Tuning a minibinder against Dactylosporangium archease

The starting design is a helical minibinder of 90 residues that rests its first and fifth helices against an acidic helix of its target, archease from Dactylosporangium. All structures here are computed, and the effect of each mutation is inferred from a model's assessment of the interface rather than measured.

The target sequence, possibly a single domain of the protein: MPQEGFRRGFRRASGGQGPALISRPAAGYELLPHTADVMLTAWAPTAEACIEEAVRALVACFADVRAARPARMVGFACEPALDDELLVQVLEEAIYLLDTEDVVPVQVAVARTAQGGLAGDFGVIARSDVPLVGPLPKAVTRHGLRFARHSGQWRCQTVIDV

The starting binder: SAEEELFERMKKTFKNILKKFIPDLAEQEEKVEEHQKKIFELIKKDPEKAFQYMVDLFKKEGKDTDLAERYLKIFVKFMAAEYAALIAAQ

Modelled complex:
């Protein structure tokens, strides 16, 4: 369902011999669209850079920021957590700002704190000032959440509800 | 003033959170403004009480999901930090 939308049913005038050719004038059904999902994945030499690339991936799902420059900086902090939860926290901060401040992060930097959390900064610009290329994200799901080092490279993935 | 500007931004942000989670309440402008005033006073004095006030409000509306609580936590962190920065600049 979420991977491809179902369309309103169709009928065959002669009573529905083949599935793809069926038209049903006296009866029918409807499949309604529901939330689509997007899988993002990112990689980098460090866990922090991988999180930064994941933010870039999140933004790229809905906006073209290649020519954008930040209008202001927004600092944030993430409480100590494992790397996969830190990834989710950073992505949630970005979606929060989009939903509540109508801004898009076009720059991102994160660093580890001594306590095992993150200190981060977003360079942001108004959403109205960037071209939109897809649906806005609603939430980070934890479906398919992975964050691990493989062959000297950090990789992460998660599903975004759009 | 700077404090009045912060209050106006807080009102807009909180209303946007309500639009996402409790759209029926977001349309009740007088009720929302009463909540906004109470929340702002609590943010200035005790951010944890501001958070709890909002959680209790969402519970009354039947909208206290995990996602909503996460938004409220982020909201209080941002507003408290902005207020602290405003006070430090005096």
């Amino acid at each position: 369902m979420p991977q491809e939308g179902f369309r309103r049913g169709f009928r065959r005038a002669s009573g529905g011999q083949g599935p793809a050719l069926i038209s049903r004038p006296a009866a029918g059904y409807e499949l309604l669209p529901h939330t689509a999902d997007v899988m993002l994945t990112a990689w980098a030499p460090t866990a922090e850079a991988c999180i930064e690339e994941a933010v870039r991936a999140l933004v790229a799902c809905f906006a073209d920021v290649r020519a954008a420059r930040p209008a202001r900086m927004v600092g944030f902090a993430c409480e100590p957590a494992l790397d996969d939860e830190l990834l989710v926290q950073v992505l949630e901060e970005a979606i929060y700002l989009l939903d509540t401040e109508d801004v898009v992060p076009v720059q991102v930097a994160v660093a580890r704190t001594a306590q095992g959390g993150l200190a981060g900064d977003f360079g942001v610009i108004a959403r109205s000032d960037v071209p939109l290329v897809g649906p806005l994200p609603k939430a980070v799901t934890r479906h398919g959440l992975r964050f691990a080092r493989h062959s000297g490279q950090w990789r992460c993935q998660t599903v975004i509800d759009v | 003033s700077a404090e009045e500007e912060l209050f106006e931004r807080m009102k807009k942000t909180f209303k946007n959170i309500l639009k996402k989670f409790i759209p029926d309440l977001a349309e009740q402008e007088e009720k929302v403004e009463e909540h906004q005033k109470k929340i702002f006073e609590l943010i200035k004095k005790d951010p944890e009480k501001a958070f709890q006030y909002m959680v209790d409000l969402f519970k009354k509306e039947g909208k206290d999901t995990d996602l909503a609580e996460r938004y409220l936590k982020i909201f209080v962190k941002f507003m408290a930090a902005e207020y602290a920065a405003l006070i430090a600049a005096q």

On the binder's first helix, T13, N16 and I17 gather around target T100, while K20 forms a salt bridge with target D99. On the fifth helix, R70 and K77 pair with target E92 and E93 respectively, and Y71 hydrogen bonds to target D99. Binder Y71, I74, F75 and F78 surround target Y96. Each mutant is made from the running best and compared with it.

Q: What does I74S, in the binder's fifth helix, do?

A: Predicted binding is much weaker. Isoleucine lies against target E93 and Y96, whereas the serine mutant has no reliable placement on the target. Serine is probably too short to cover that surface.

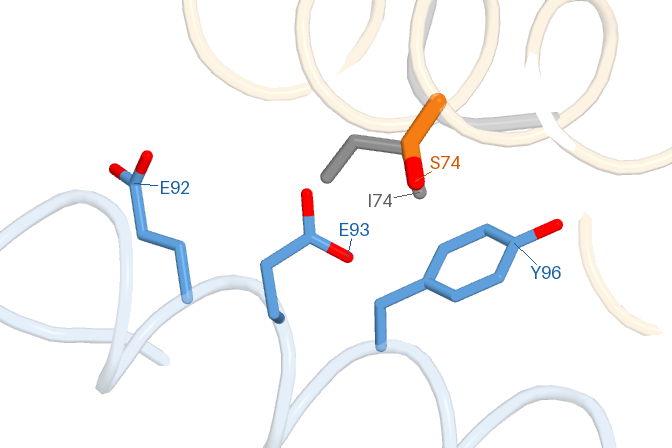
I74S is overlaid on the earlier pose, with the old side chain gray, the new one orange and target E92, E93 and Y96 blue. Dashes in these pictures mark polar contacts in a single prediction; only those that persist from model to model count as bonds in the text.

Q: How does K73M, one position earlier, fare?

A: It is predicted to diminish binding. The lysine only grazes target E79, yet with methionine the binding arrangement becomes uncertain. Losing a positive charge near an acidic surface may matter, but so faint a contact explains little.

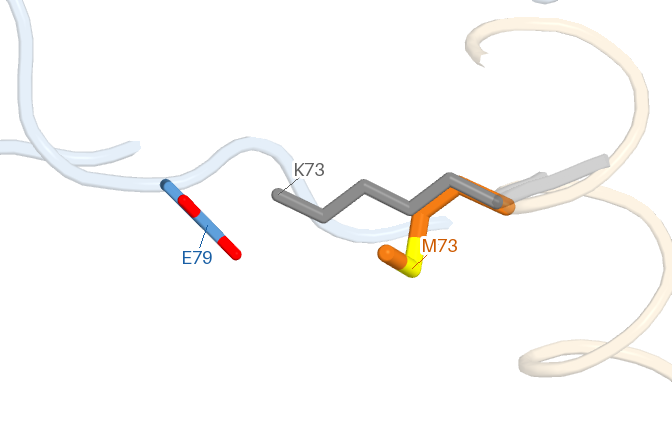
K73M is superimposed on the earlier pose near target E79.

Q: What happens when Y71F removes a hydroxyl from the fifth helix?

A: Predicted binding is far weaker. The tyrosine touches target Y96, D99 and T100 and hydrogen bonds to D99. Phenylalanine keeps the ring but yields no convincing complex, suggesting that the hydroxyl helps anchor the binder.

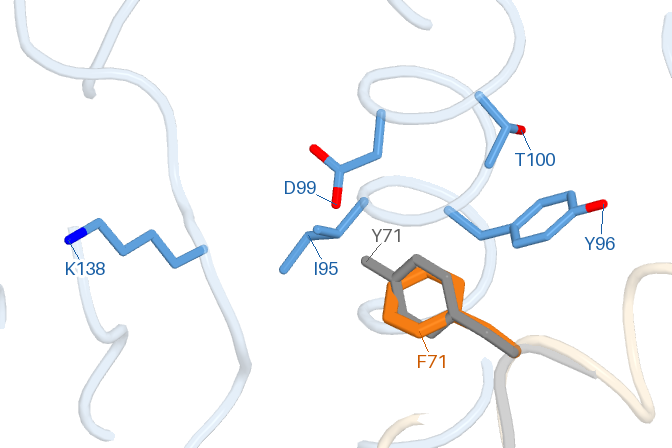
Y71F is overlaid on the earlier pose among target I95, Y96, D99, T100 and K138.

Q: What comes of shortening its neighbour with R70A?

A: The mutation is predicted to diminish binding sharply. Arginine leans on target E92 and forms a salt bridge with it. Alanine has neither the reach nor the charge, and the mutant finds no dependable position.

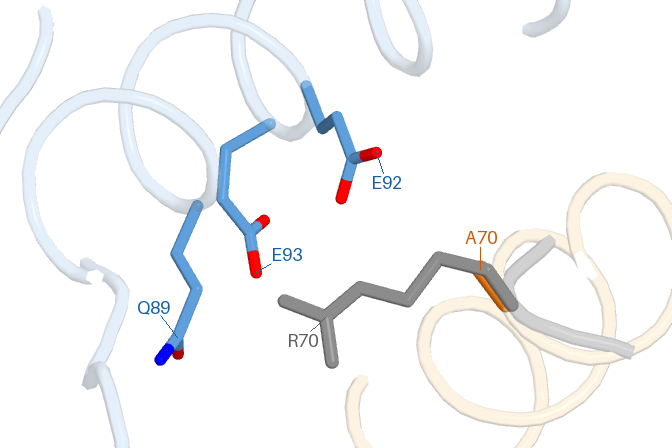
R70A is placed on the earlier pose beside target Q89, E92 and E93.

Q: And a large side chain there, with R70Y?

A: Again predicted binding is much weaker, and the placement is uncertain. Tyrosine offers bulk but cannot form the salt bridge to target E92. Together, the two mutants suggest that this position needs positive charge.

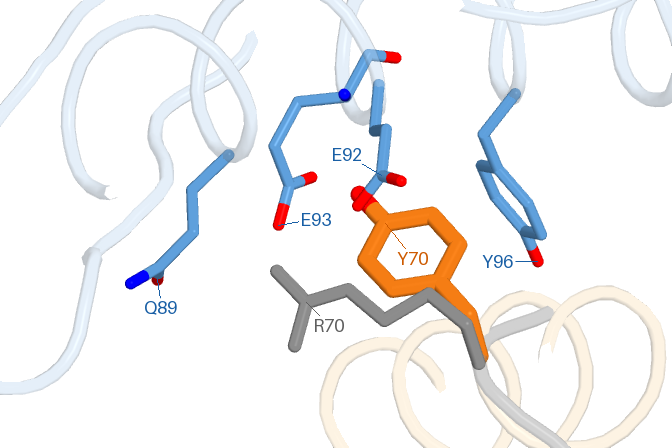
R70Y is overlaid on the earlier pose with target Q89, E92, E93 and Y96.

Q: What does T13N do in the binder's first helix?

A: Predicted binding is stronger, and this mutant becomes the running best. Asparagine keeps threonine's contact with target T100 and adds a hydrogen bond to target E101. Binder I17 also gains contact with target Y96, while binder Y71 leaves T100. An amide suits an acidic partner, but the gain could also come from these shifts.

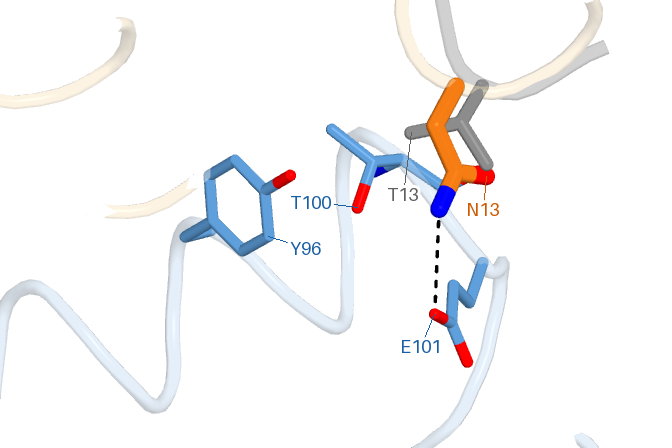
T13N is shown with target Y96, T100 and E101.

Q: With N13 in place, how does Y71M fare?

A: It is predicted to diminish binding greatly. Tyrosine's contacts with target Y96 and D99 give way to a complex that cannot be modelled with confidence. Like phenylalanine, methionine has no hydroxyl to offer D99.

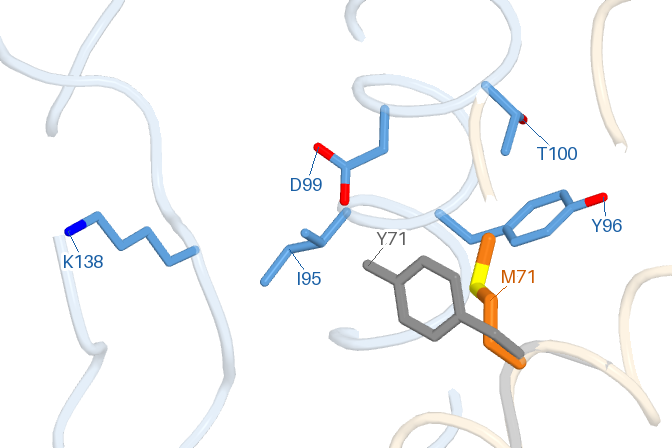
Y71M is superimposed on the earlier pose among target I95, Y96, D99, T100 and K138.

Q: What follows from K12W in the first helix?

A: Predicted binding is far weaker. The lysine only brushes target T100, and the tryptophan mutant has no settled placement. Added bulk or lost charge could be responsible, but the contacts do not say.

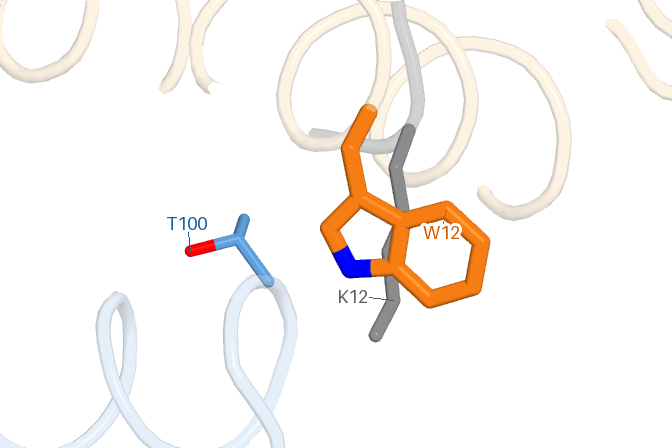
K12W appears next to target T100.

Q: What if I74R puts a charge in the fifth helix?

A: This is predicted to boost binding greatly, and R74 joins N13 in the running best. Arginine still lies against target E93 and Y96, now reaches E92, and forms salt bridges with both glutamates. Its long stem plausibly supplies the cover that serine cannot, while its tip matches the acids. Among other shifts, binder K12 pairs with target D102, and binder F75 trades packing against Y96 for a backbone hydrogen bond to it.

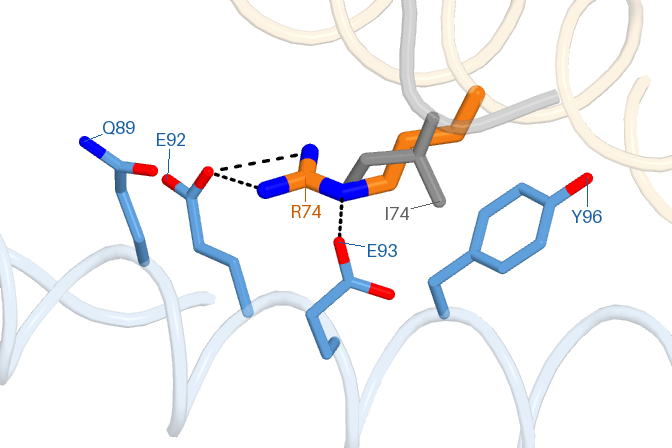
I74R is shown with target Q89, E92, E93 and Y96.

Q: How does K20R, which keeps a charge in the first helix, turn out?

A: Predicted binding is much weaker. Arginine retains the salt bridge to target D99 and the hydrogen bond to the backbone of target K138, but rests against K138 instead of D99. Lysine may simply fit better, though this small shift hardly explains so large a loss.

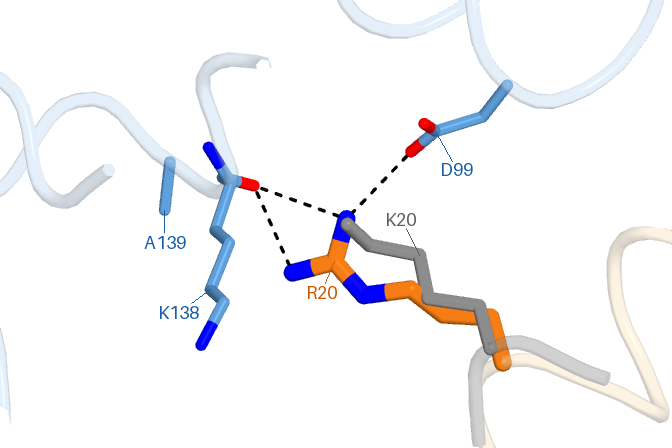
K20R appears with target D99, K138 and A139.

Q: What does adding a hydroxyl to the fifth helix with F78Y do?

A: Predicted binding is stronger, so Y78 is carried forward. Phenylalanine by now touches only target Y96, while tyrosine also lies against target E93 and hydrogen bonds to it. A donor on the ring seems to suit this acidic edge. Binder R70 also regains close contact with target E92, and binder K77 its bond to the backbone of target A77.

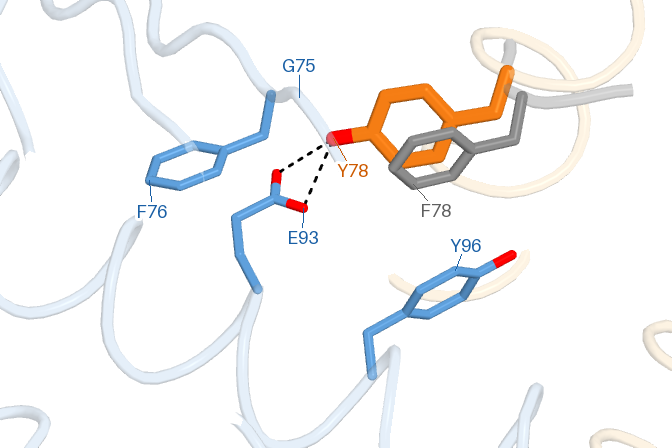
F78Y is shown beside target G75, F76, E93 and Y96.

Q: How does Y71M behave now that the binder has R74 and Y78?

A: It is predicted to diminish binding, though less severely than before. Methionine sits against target Y96 and D99 but loses the hydrogen bond to D99. The newer contacts may hold the binder in place without making up for that bond.

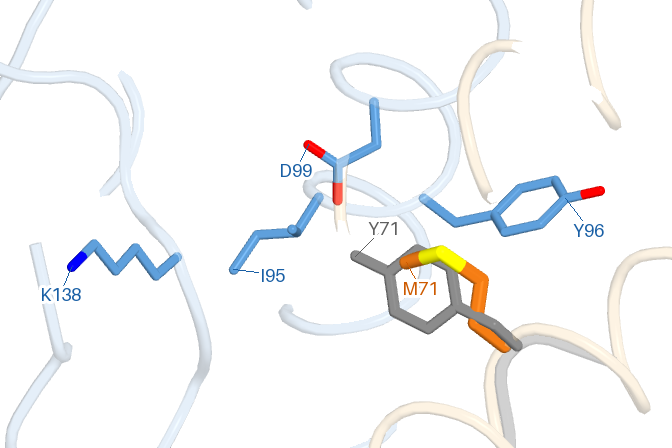
Y71M appears among target I95, Y96, D99 and K138.

Q: What is the effect of K77S in the fifth helix?

A: Predicted binding is about the same, and the running best keeps K77. Serine gives up the hydrogen bond to the backbone of target A77 and makes no lasting contact. That bond may be dispensable, or offset as binder R74 bonds to the backbone of target Q89 and binder Y78 meets target V74.

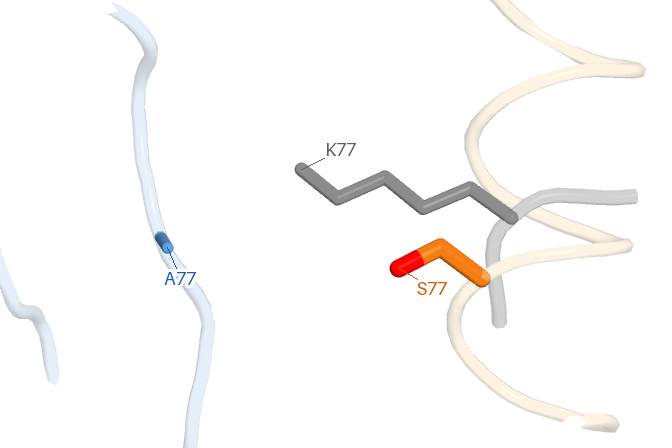
K77S is shown near target A77.

Q: What about a different ring in that helix, with Y78H?

A: Predicted binding is weaker. Histidine touches target E93 and Y96 and hydrogen bonds to E93 just as tyrosine does, so its own contacts do not explain the drop. The smaller ring may fill the site less well, and binder R9 also loses a salt bridge to target E101.

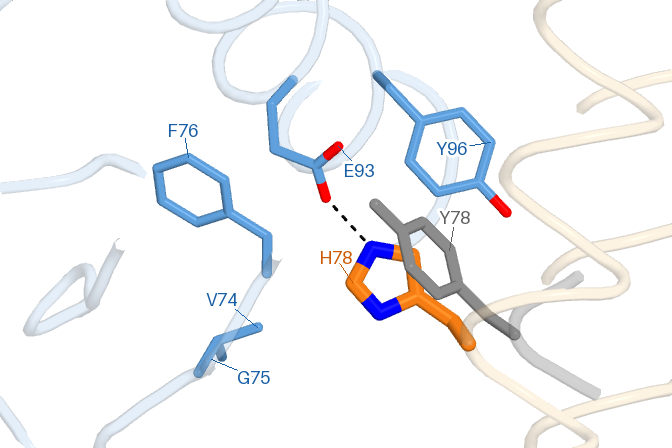
Y78H appears with target V74, G75, F76, E93 and Y96.

Q: What does N13I, a nonpolar swap in the first helix, do?

A: It leaves predicted binding essentially unchanged, and N13 stays. Isoleucine keeps the contact with target T100, while target E101 loses both this position's hydrogen bond and its salt bridge with binder R9. The asparagine's bond therefore seems inessential, at least in this background.

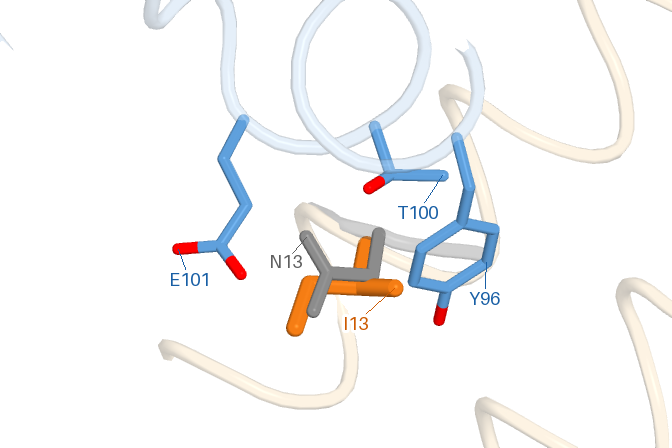
N13I is shown with target Y96, T100 and E101.

Q: How does F75V, removing a ring from the fifth helix, fare?

A: Predicted binding holds roughly steady, and the running best keeps F75. Both residues hydrogen bond to target Y96 through the backbone, which probably explains why the side chain matters little.

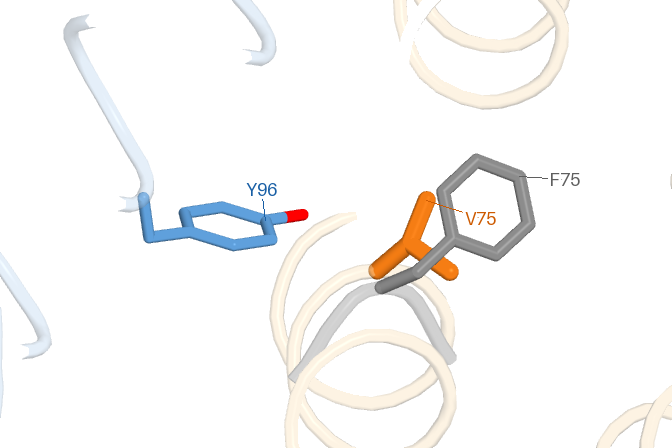
F75V appears beside target Y96.

The best design overall carries T13N, I74R and F78Y. Its interface is modelled with confidence, and its predicted binding is far stronger than that of the starting design.

Its sequence: SAEEELFERMKKNFKNILKKFIPDLAEQEEKVEEHQKKIFELIKKDPEKAFQYMVDLFKKEGKDTDLAERYLKRFVKYMAAEYAALIAAQ

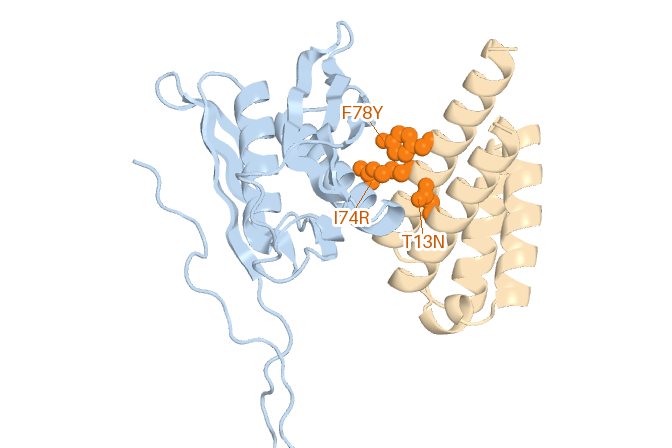
The final complex shows the target in pale blue and the binder in pale orange, with the side chains changed by T13N, I74R and F78Y as orange spheres.

The predictions favor a binder that surrounds target Y96 while meeting the nearby acids with positive charges and hydrogen bond donors. On the binder, that means arginines at 70 and 74 for target E92 and E93, tyrosine at 71 and lysine at 20 for target D99, and tyrosine at 78 for E93. Binder position 13, against target T100, accepts asparagine or isoleucine, while 75 tolerates valine and 77 serine.

They disfavor removing the hydroxyl at binder position 71, losing the charge at 70, shrinking 74 to serine and putting histidine at 78. They also warn against mutations that look harmless, such as arginine for lysine at 20 or nonpolar replacements for the peripheral lysines at 12 and 73.